# Reshaping a nanobody against an AlpA family protein

The target, an AlpA family phage regulatory protein from Methylococcaceae: MKQFFPSTIQFRKLPDVKESTGDSRTTHYRKIQDGLMTRPVSRGGGRVAWPGYEIDAINRARVSGFRDEAIKDLVTKLHELRSLETWA

The starting binder, a 126-residue nanobody: QVQLVESGGGPVEAGGSLRLSCAASGRTSKIFAMAWFRQAPGKEREFLSVLHLVFLETSIADSVKGRFTMSRDPAKITVYLQMNGLKPEDTAVYYCAASLRKRLYNYDSPSLYNDWGQGTQVTVSS

A model of the two together, with the target as the first chain:
């Protein structure tokens, strides 16, 4: 049976995320605070990044016409998919 | 609980087409995937296709690839199975199922699905 997604994860740092979304740094962090973007993942040493597939999923949803309430639900699900059980 | 209602089954001649629908209601906000399965008499349930509701992408089993296509209604939690080039071997009860499991892959096992429709019979005559 085929998998939905590759087994690998690529992180995007803030500049790459901004290029992907078209949002400013301020808007990006405001969206995180408002539940419209996922929280970053620690890369160690105080550095953070976002899983690329999360950015792409949110972009695809907006292209599909999702309104903010649906985007908030999606962000909740993306956070839930970060658990170790999801990858087992 | 999620309630699932299939429709669109029935008799069809070999080579024909059918489109199955599955409407979901209830606690649909918790669903991570919706899938189609089928079960022919004397056989185990066979995975056909799945839609991942986080990524809005589908996957289809190799055995029906090229003939069956899964799609969704963008306005509601409704999924479709378009079946073309039907053969007598496609005769089965077709089931819609919903999964609350938080996974990125391998939604092909029936054990991953807690909510099932009653099924709709597809009978393909030669």
């Amino acid at each position: 049976m085929k998998q939905f997604f590759p087994s690998t994860i690529q992180f995007r740092k803030l500049p790459d995320v901004k290029e992907s979304t078209g949002d400013s740094r301020t808007t990006h962090y405001r969206k995180i605070q408002d539940g419209l973007m996922t929280r970053p993942v620690s890369r160690g040493g105080g550095r953070v990044a976002w899983p690329g597939y999360e950015i792409d999923a949110i972009n695809r949803a907006r292209v599909s016409g999702f309104r903010d309430e649906a985007i908030k639900d999606l962000v909740t699900k993306l956070h839930e998919l970060r658990s170790l059980e999801t990858w087992a | 609980q999620v309630q699932l209602v299939e429709s669109g089954g029935g008799p069809v001649e070999a080579g024909g087409s059918l489109r199955l629908s599955c409407a979901a209601s209830g606690r649909t906000s918790k669903i991570f995937a919706m899938a189609w399965f089928r079960q022919a008499p004397g056989k185990e349930r066979e995975f056909l296709s799945v839609l991942h509701l986080v990524f809005l992408e589908t996957s289809i089993a190799d055995s029906v690839k090229g003939r069956f296509t899964m799609s969704r209604d963008p306005a509601k939690i409704t999924v479709y199975l378009q079946m073309n080039g039907l053969k007598p071997e496609d005769t089965a009860v077709y089931y819609c199922a919903a999964s609350l499991r938080k996974r990125l892959y391998n939604y092909d096992s029936p054990s991953l699905y807690n909510d099932w429709g009653q099924g709709t019979q597809v009978t393909v005559s030669s």

The site combines the target's N-terminal stretch, Met1 to Pro6, with a helical surface that includes Arg60, Leu74, Lys77, Glu80 and Leu81. The loop around Phe66 and the C-terminal tail complete it. Numbering runs sequentially along each chain, without an antibody scheme.

Every structure and every effect on binding here comes from computational prediction, with nothing measured. Each trial mutates the reference, meaning the best design so far.

## CDR1 and CDR3 around the target's Leu81

Carrying F32Q and L104Y, the modelled complex appears far less stable than the reference. In the starting binder, Phe32 of CDR1 rests against the target's Lys77, Glu80 and Leu81, while Leu104 of CDR3 nestles among Phe5, Leu81, Thr86 and Trp87. Both mutations add polarity around Leu81, but the variant has no reliable placement, and neither can be blamed alone.

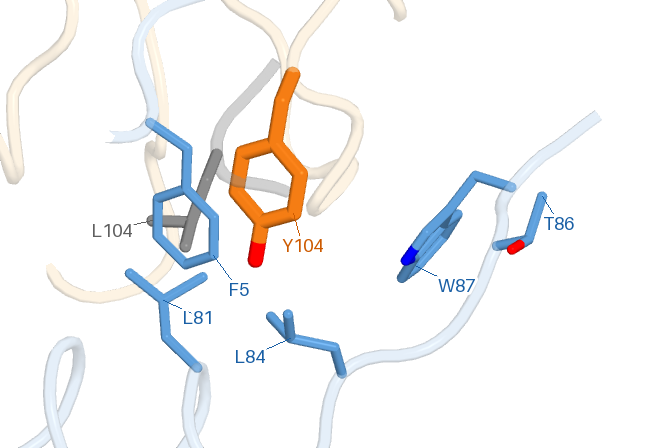
L104Y beside the target's Phe5, Leu81, Thr86 and Trp87, with the old side chain gray, the new one orange and target residues blue. Each close-up shows one of several predicted models, with close polar atoms joined by dashes; a bond that most other predictions lack is treated as absent in the text.

With F32Q and D108V installed, the nanobody is predicted to be a far inferior binder. Asp108 of CDR3 had touched the target's Met1, and again no dependable pose emerges. The shared F32Q is a suspect, though it is never tried alone.

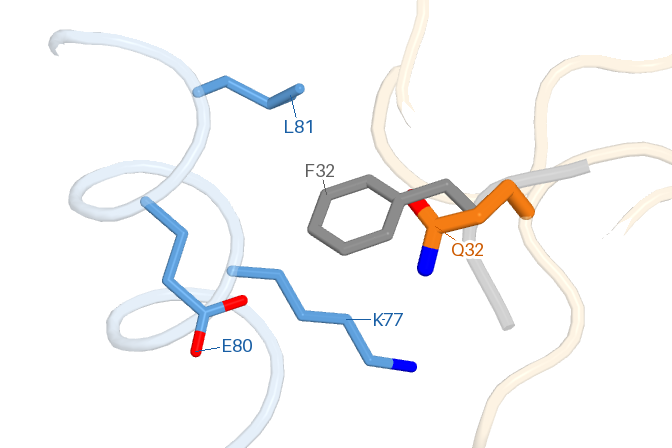
F32Q with the target's Lys77, Glu80 and Leu81.

The F32L variant is expected to bind about as strongly as the reference. Leucine keeps the target's Lys77 and Leu81 but lets go of Glu80. Elsewhere, the binder's Thr28 gains a backbone hydrogen bond to Lys77, and its Pro74 meets the target's Phe66. A nonpolar side chain seems sufficient at position 32, even without a ring. Phe32 stays.

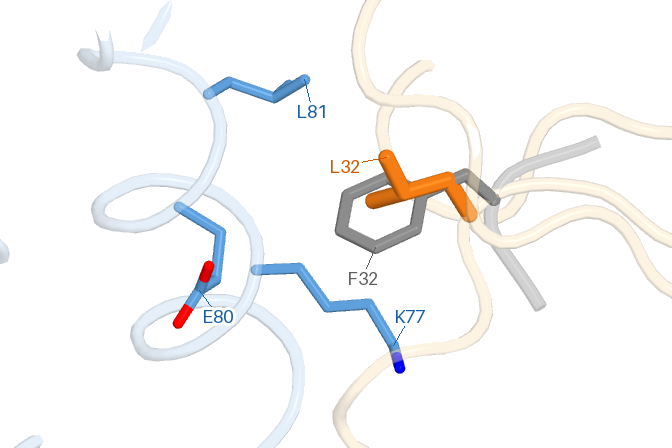
F32L with the target's Lys77, Glu80 and Leu81.

For K102Y, in CDR3, predicted binding goes down. Lys102 lay against the target's Glu80 and made a backbone hydrogen bond to Thr86. Tyrosine turns instead to Phe5 and Leu81 and bonds to the backbone of Phe4. The binder's Glu57 also loses its salt bridge to the target's Arg60, so the large ring may gain its contacts by disturbing the wider fit.

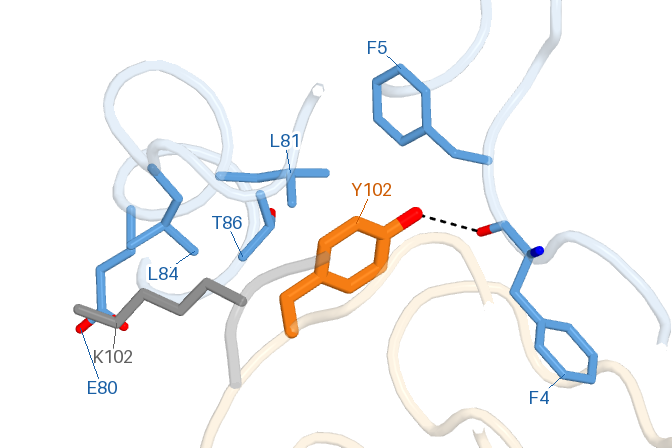
K102Y among the target's Phe4, Phe5, Glu80, Leu81 and Thr86.

## CDR2 along the helices

With L56K, the computed complex looks much less stable. The binder's Leu56 sat against the target's Arg60 and Phe66, and the lysine variant cannot be placed with confidence. Replacing a greasy side chain with a positive one beside an arginine plausibly costs packing and adds repulsion.

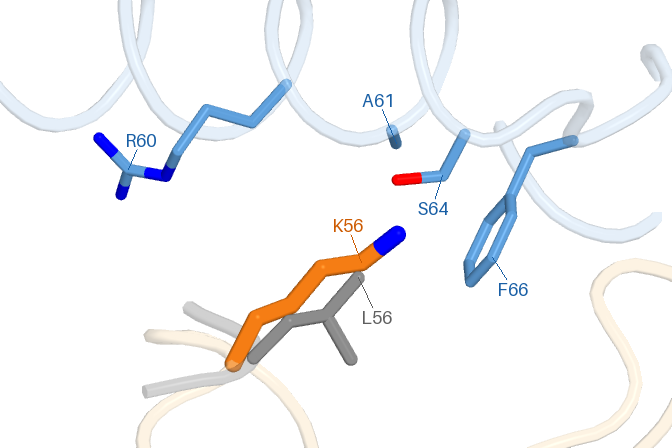
L56K near the target's Arg60 and Phe66.

L53D is predicted to make a superior binder. The binder's Leu53 had no consistent partner, whereas aspartate forms a salt bridge with the target's Lys77. The framework's Pro74 also reaches the target's Gly65. Giving an idle position a charge that complements its neighbor is the likely benefit, and L53D joins the reference.

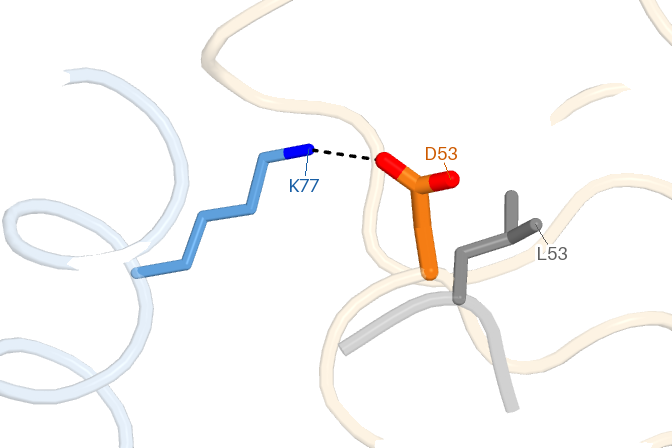
L53D and the target's Lys77.

## Facing the target's N-terminus

The variant with H52F and Y105P is expected to bind about as well as the reference. In CDR2, position 52 shifts from the target's Phe4 to Gln3. In CDR3, proline gives up the contacts that Tyr105 now makes with Met1 and Gln3. The binder's Lys102 gains hydrogen bonds to Gln3 and Glu80, while its Leu104 loses hold of Phe4 and Phe5. Gains and losses may cancel, and neither mutation is kept.

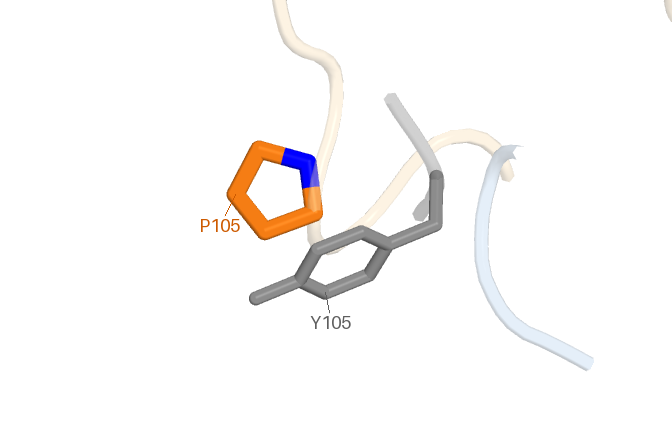
Y105P, with the old binder laid onto the new pose and no target residue close enough to draw.

For Y105F, the predicted direction is downward. Without the hydroxyl, the ring only grazes the target's Lys2, Gln3 and Phe4 instead of settling against Met1 and Gln3. Looser contact is an incomplete explanation, since proline lost those contacts too and was tolerated alongside H52F.

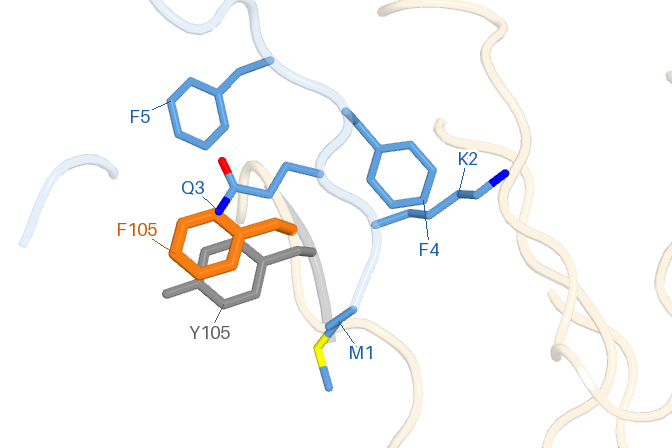
Y105F along the target's Met1 to Phe5.

Carrying Y107P, the complex is modelled as more stable. This CDR3 position trades the target's Phe4 for Met1. The binder's Phe55 picks up Pro6 and its Lys102 picks up Leu81, although Leu104 loses Phe4 and Phe5, and the framework's Arg72 approaches the like-charged Lys77. The contacts are mixed, but proline may steady the loop in a useful shape. The reference now holds L53D and Y107P.

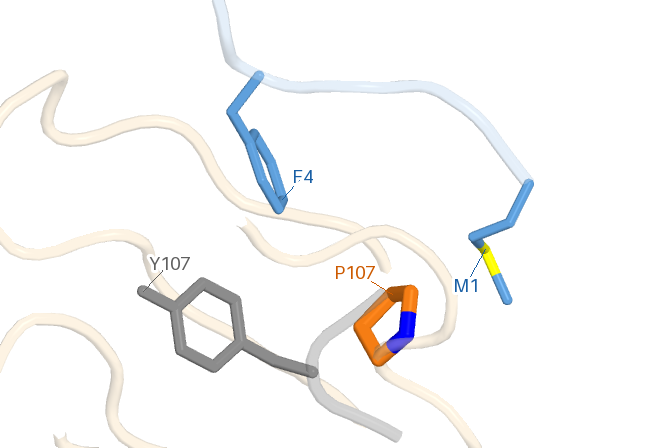
Y107P with the target's Met1 and Phe4.

With L56I and P107R in place, the prediction is a much poorer binder. Isoleucine keeps the target's Ala61 and Phe66 and a backbone hydrogen bond to Arg60, but no longer lies against that arginine. The binder's Arg107 leaves Met1 and just brushes Lys2 and Phe4. Either the altered branching or the loss of proline could be responsible.

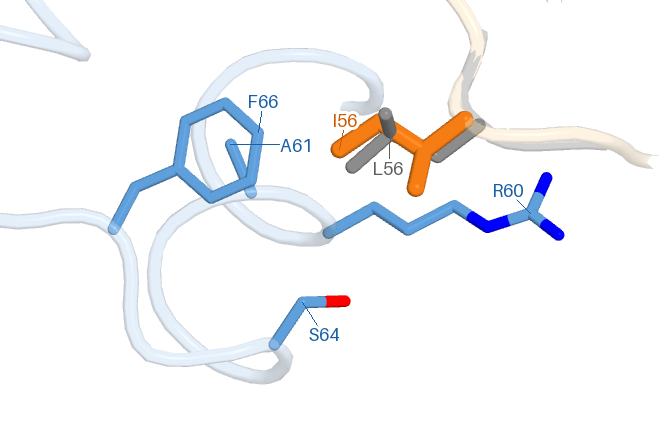
L56I beside the target's Arg60, Ala61 and Phe66.

The V54G and P107E variant is expected to bind far less strongly. Val54 of CDR2 filled a largely hydrophobic patch formed by the target's Leu74, Lys77, Leu78 and Leu81. Glycine has nothing to fill it with, and glutamate removes the proline that touched Met1. No trustworthy pose remains, and the effects cannot be separated.

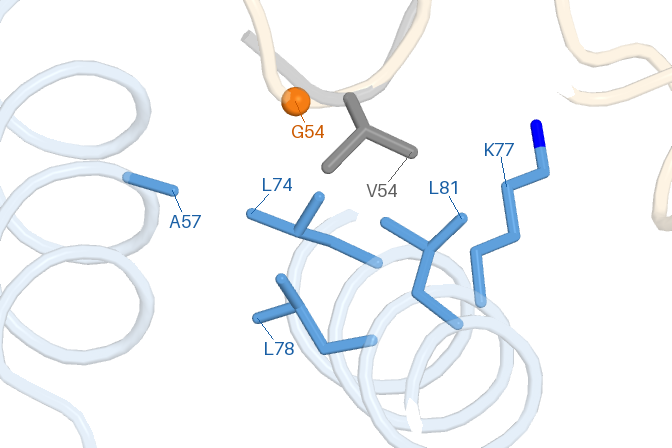
V54G, laid onto the earlier design's pose, with the target's Leu74, Lys77, Leu78 and Leu81.

H52L sends predicted binding sharply downward. Leucine touches the target's Gln3 where histidine touched Phe4, and the binder's Val50 loses Phe4 as well. New contacts from its Phe47, Ser59 and Leu104 to the target's Met1, Lys2 and Gln3 do not compensate. Phenylalanine made a similar shift without harm alongside Y105P, so the shift alone does not explain the drop.

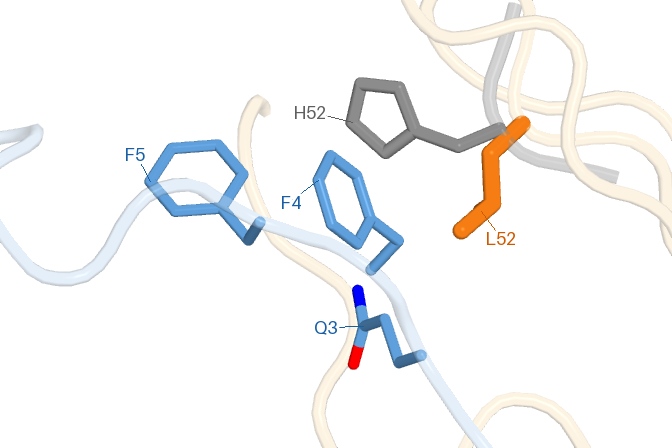
H52L with the target's Gln3, Phe4 and Phe5.

## The CDR1 edge and the charged rim

Carrying F32D and H52F, the predicted complex appears far less stable. Its pose is too uncertain to read. Aspartate would put a negative charge near the target's Glu80 and Leu81, where the binder's Phe32 sat. That fits the earlier results at position 32, though swapping His52 beside the target's Phe4 may contribute.

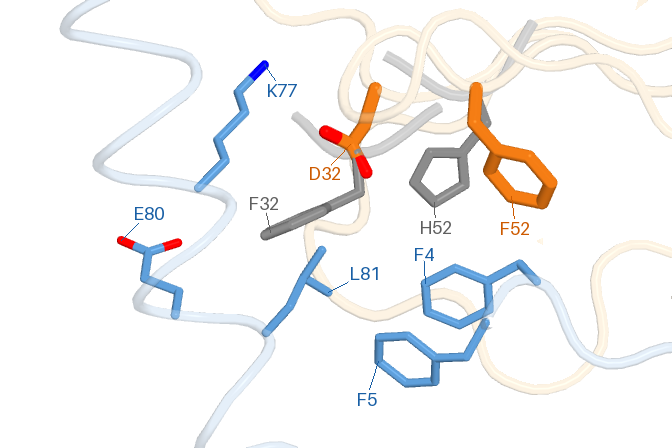
F32D and H52F with the target's Phe4, Phe5, Lys77, Glu80 and Leu81.

With K30S installed, the nanobody is predicted to be a roughly equivalent binder. Lys30 of CDR1 forms a salt bridge with the target's Glu80 in the reference, and serine finds no lasting partner. The bridge seems to add little, perhaps because water competes for it. Lys30 stays.

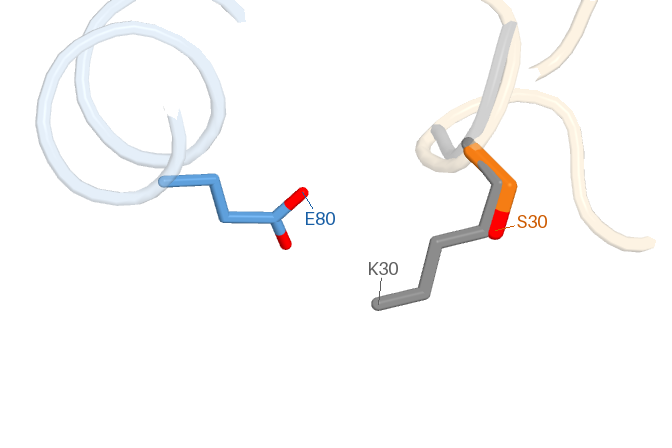
K30S and the target's Glu80.

The E57D variant should bind about as strongly, according to the prediction. The shorter acid in CDR2 preserves both the salt bridge to the target's Arg60 and contact with Phe4, and adds Lys2. Either length appears to serve, and Glu57 is retained.

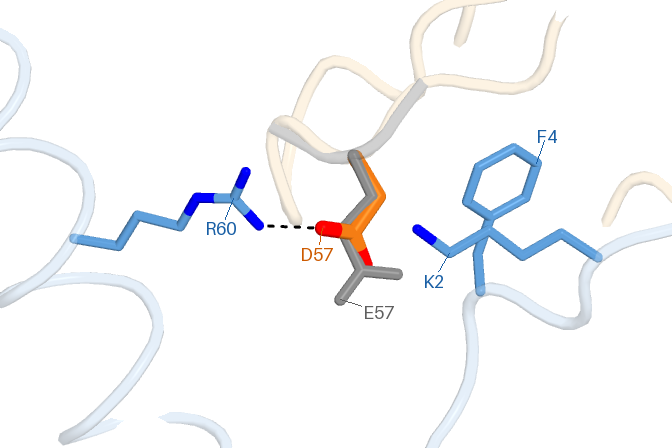
E57D with the target's Lys2, Phe4 and Arg60.

## The loops between the target's two ends

For S29T with K102H, computed binding moves upward. In CDR1, threonine lightly touches the target's Asp73 as well as the Lys77 that serine grazed. Histidine keeps Lys102's contacts with Glu80, Leu81 and Thr86, and exchanges a hydrogen bond to Ser83 and a salt bridge to Glu85 for a hydrogen bond to Thr86. This compact ring may fit where tyrosine did not, but the credit belongs to the pair. Both enter the reference.

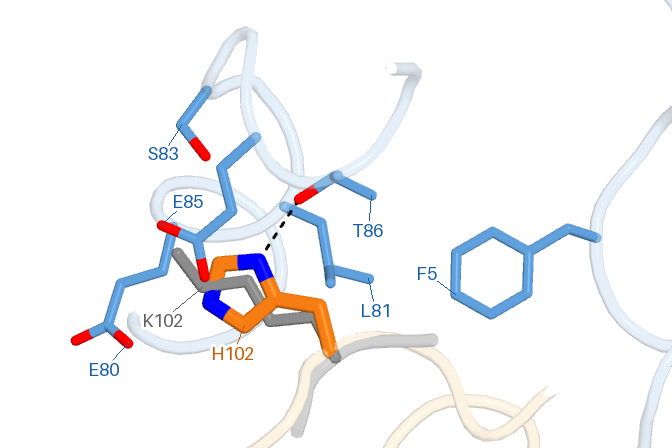
K102H among the target's Glu80, Leu81, Ser83, Glu85 and Thr86.

Carrying H52N and Y105R, the modelled complex appears more stable. Asparagine moves from the target's Phe4 and Phe5 to Gln3. Arginine hydrogen bonds to the backbone of Ala88, which Tyr105 by now only skims. The binder's Phe55 gains the target's Ala57, Ser59 gains Met1, and His102 bonds to the backbone of Glu80, while Arg103 loses Thr86. Arginine's reach plausibly suits the tail, though neither mutation is isolated. Both are carried forward.

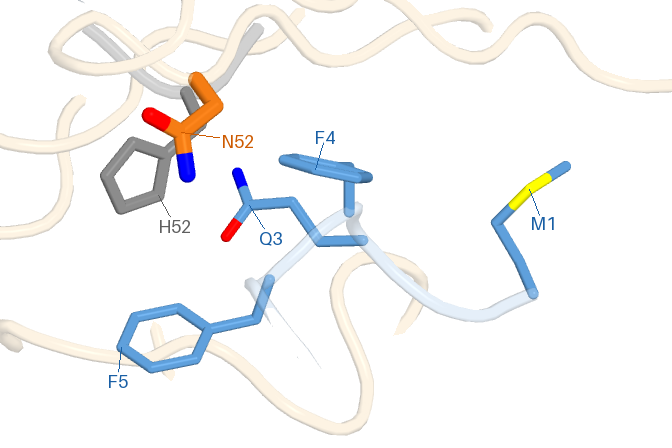
H52N with the target's Met1, Gln3, Phe4 and Phe5.

With N52L and R103A, the design is expected to be a far inferior binder. Leucine moves from the target's Gln3 to Phe4, and alanine barely reaches the Phe5 that Arg103 of CDR3 leaned on. The binder's Phe55 loses the target's Phe4 and Ala57, despite a new bond from Arg105 to Gln3. Leucine at 52 already fared badly alone, so the cost of R103A is unclear.

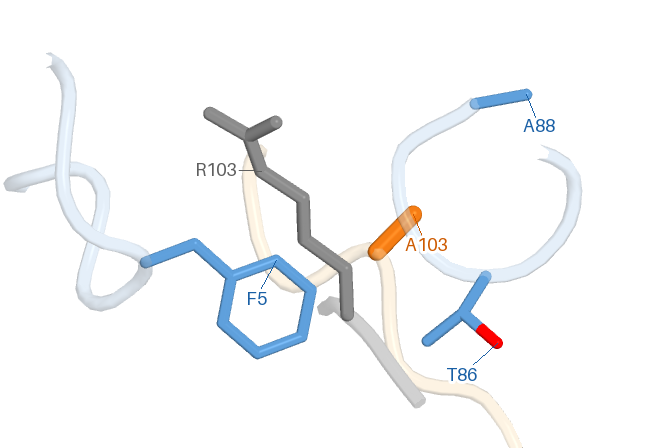
R103A near the target's Phe5, Thr86 and Ala88.

The N52S and L56F variant is predicted to bind much less strongly. Serine also moves from the target's Gln3 to Phe4, while phenylalanine adds Leu74 to its Ala61 and Phe66 contacts. Yet the contacts that the binder's Phe55, Ser59 and His102 gained with H52N and Y105R disappear. Either mutation could be nudging the nanobody out of position.

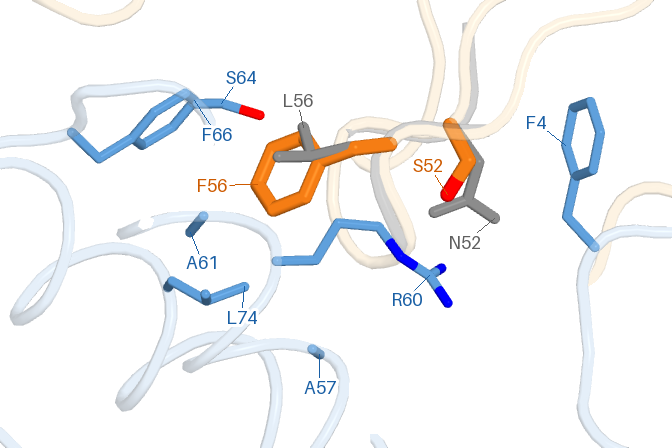
L56F and N52S with the target's Phe4, Ala61, Phe66 and Leu74.

## What this target asks of a binder

The best design carries S29T, H52N, L53D, K102H, Y105R and Y107P. Its modelled interface is confident, and its predicted binding is far better than the starting nanobody's.

Its sequence: QVQLVESGGGPVEAGGSLRLSCAASGRTTKIFAMAWFRQAPGKEREFLSVLNDVFLETSIADSVKGRFTMSRDPAKITVYLQMNGLKPEDTAVYYCAASLRHRLRNPDSPSLYNDWGQGTQVTVSS

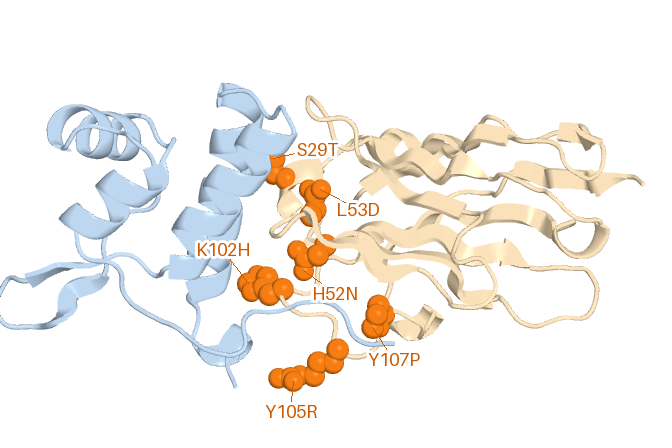
The final complex, with the target pale blue, the binder pale orange and side chains that differ from the start as orange spheres.

The predictions favor a hydrophobic center. The binder's Phe32 and Val54 cover the helix around Lys77 and Leu81, and leucine serves about as well at 32. Phe55 spans the target's Phe4, Phe5, Pro6, Tyr53, Ala57 and Leu81, though it is never varied. Leu56 meets Ala61 and Phe66, and every design that replaces it fares far worse.

Around that center, the predictions favor an aspartate at binder position 53 facing the target's Lys77, and a proline at 107 beside its N-terminus. His102 at Glu80 and Thr86, Thr29 at Asp73, Asn52 at Gln3 and Arg105 at Ala88 are supported only as parts of paired mutations. Position 30 can do without its charge, and 57 accepts either acid.

The clearest things to avoid are lysine at 56, leucine at 52, tyrosine at 102 and phenylalanine at 105, each predicted to weaken binding on its own. Polar residues at 32 and glycine at 54 also look risky, although that evidence comes only from double mutants.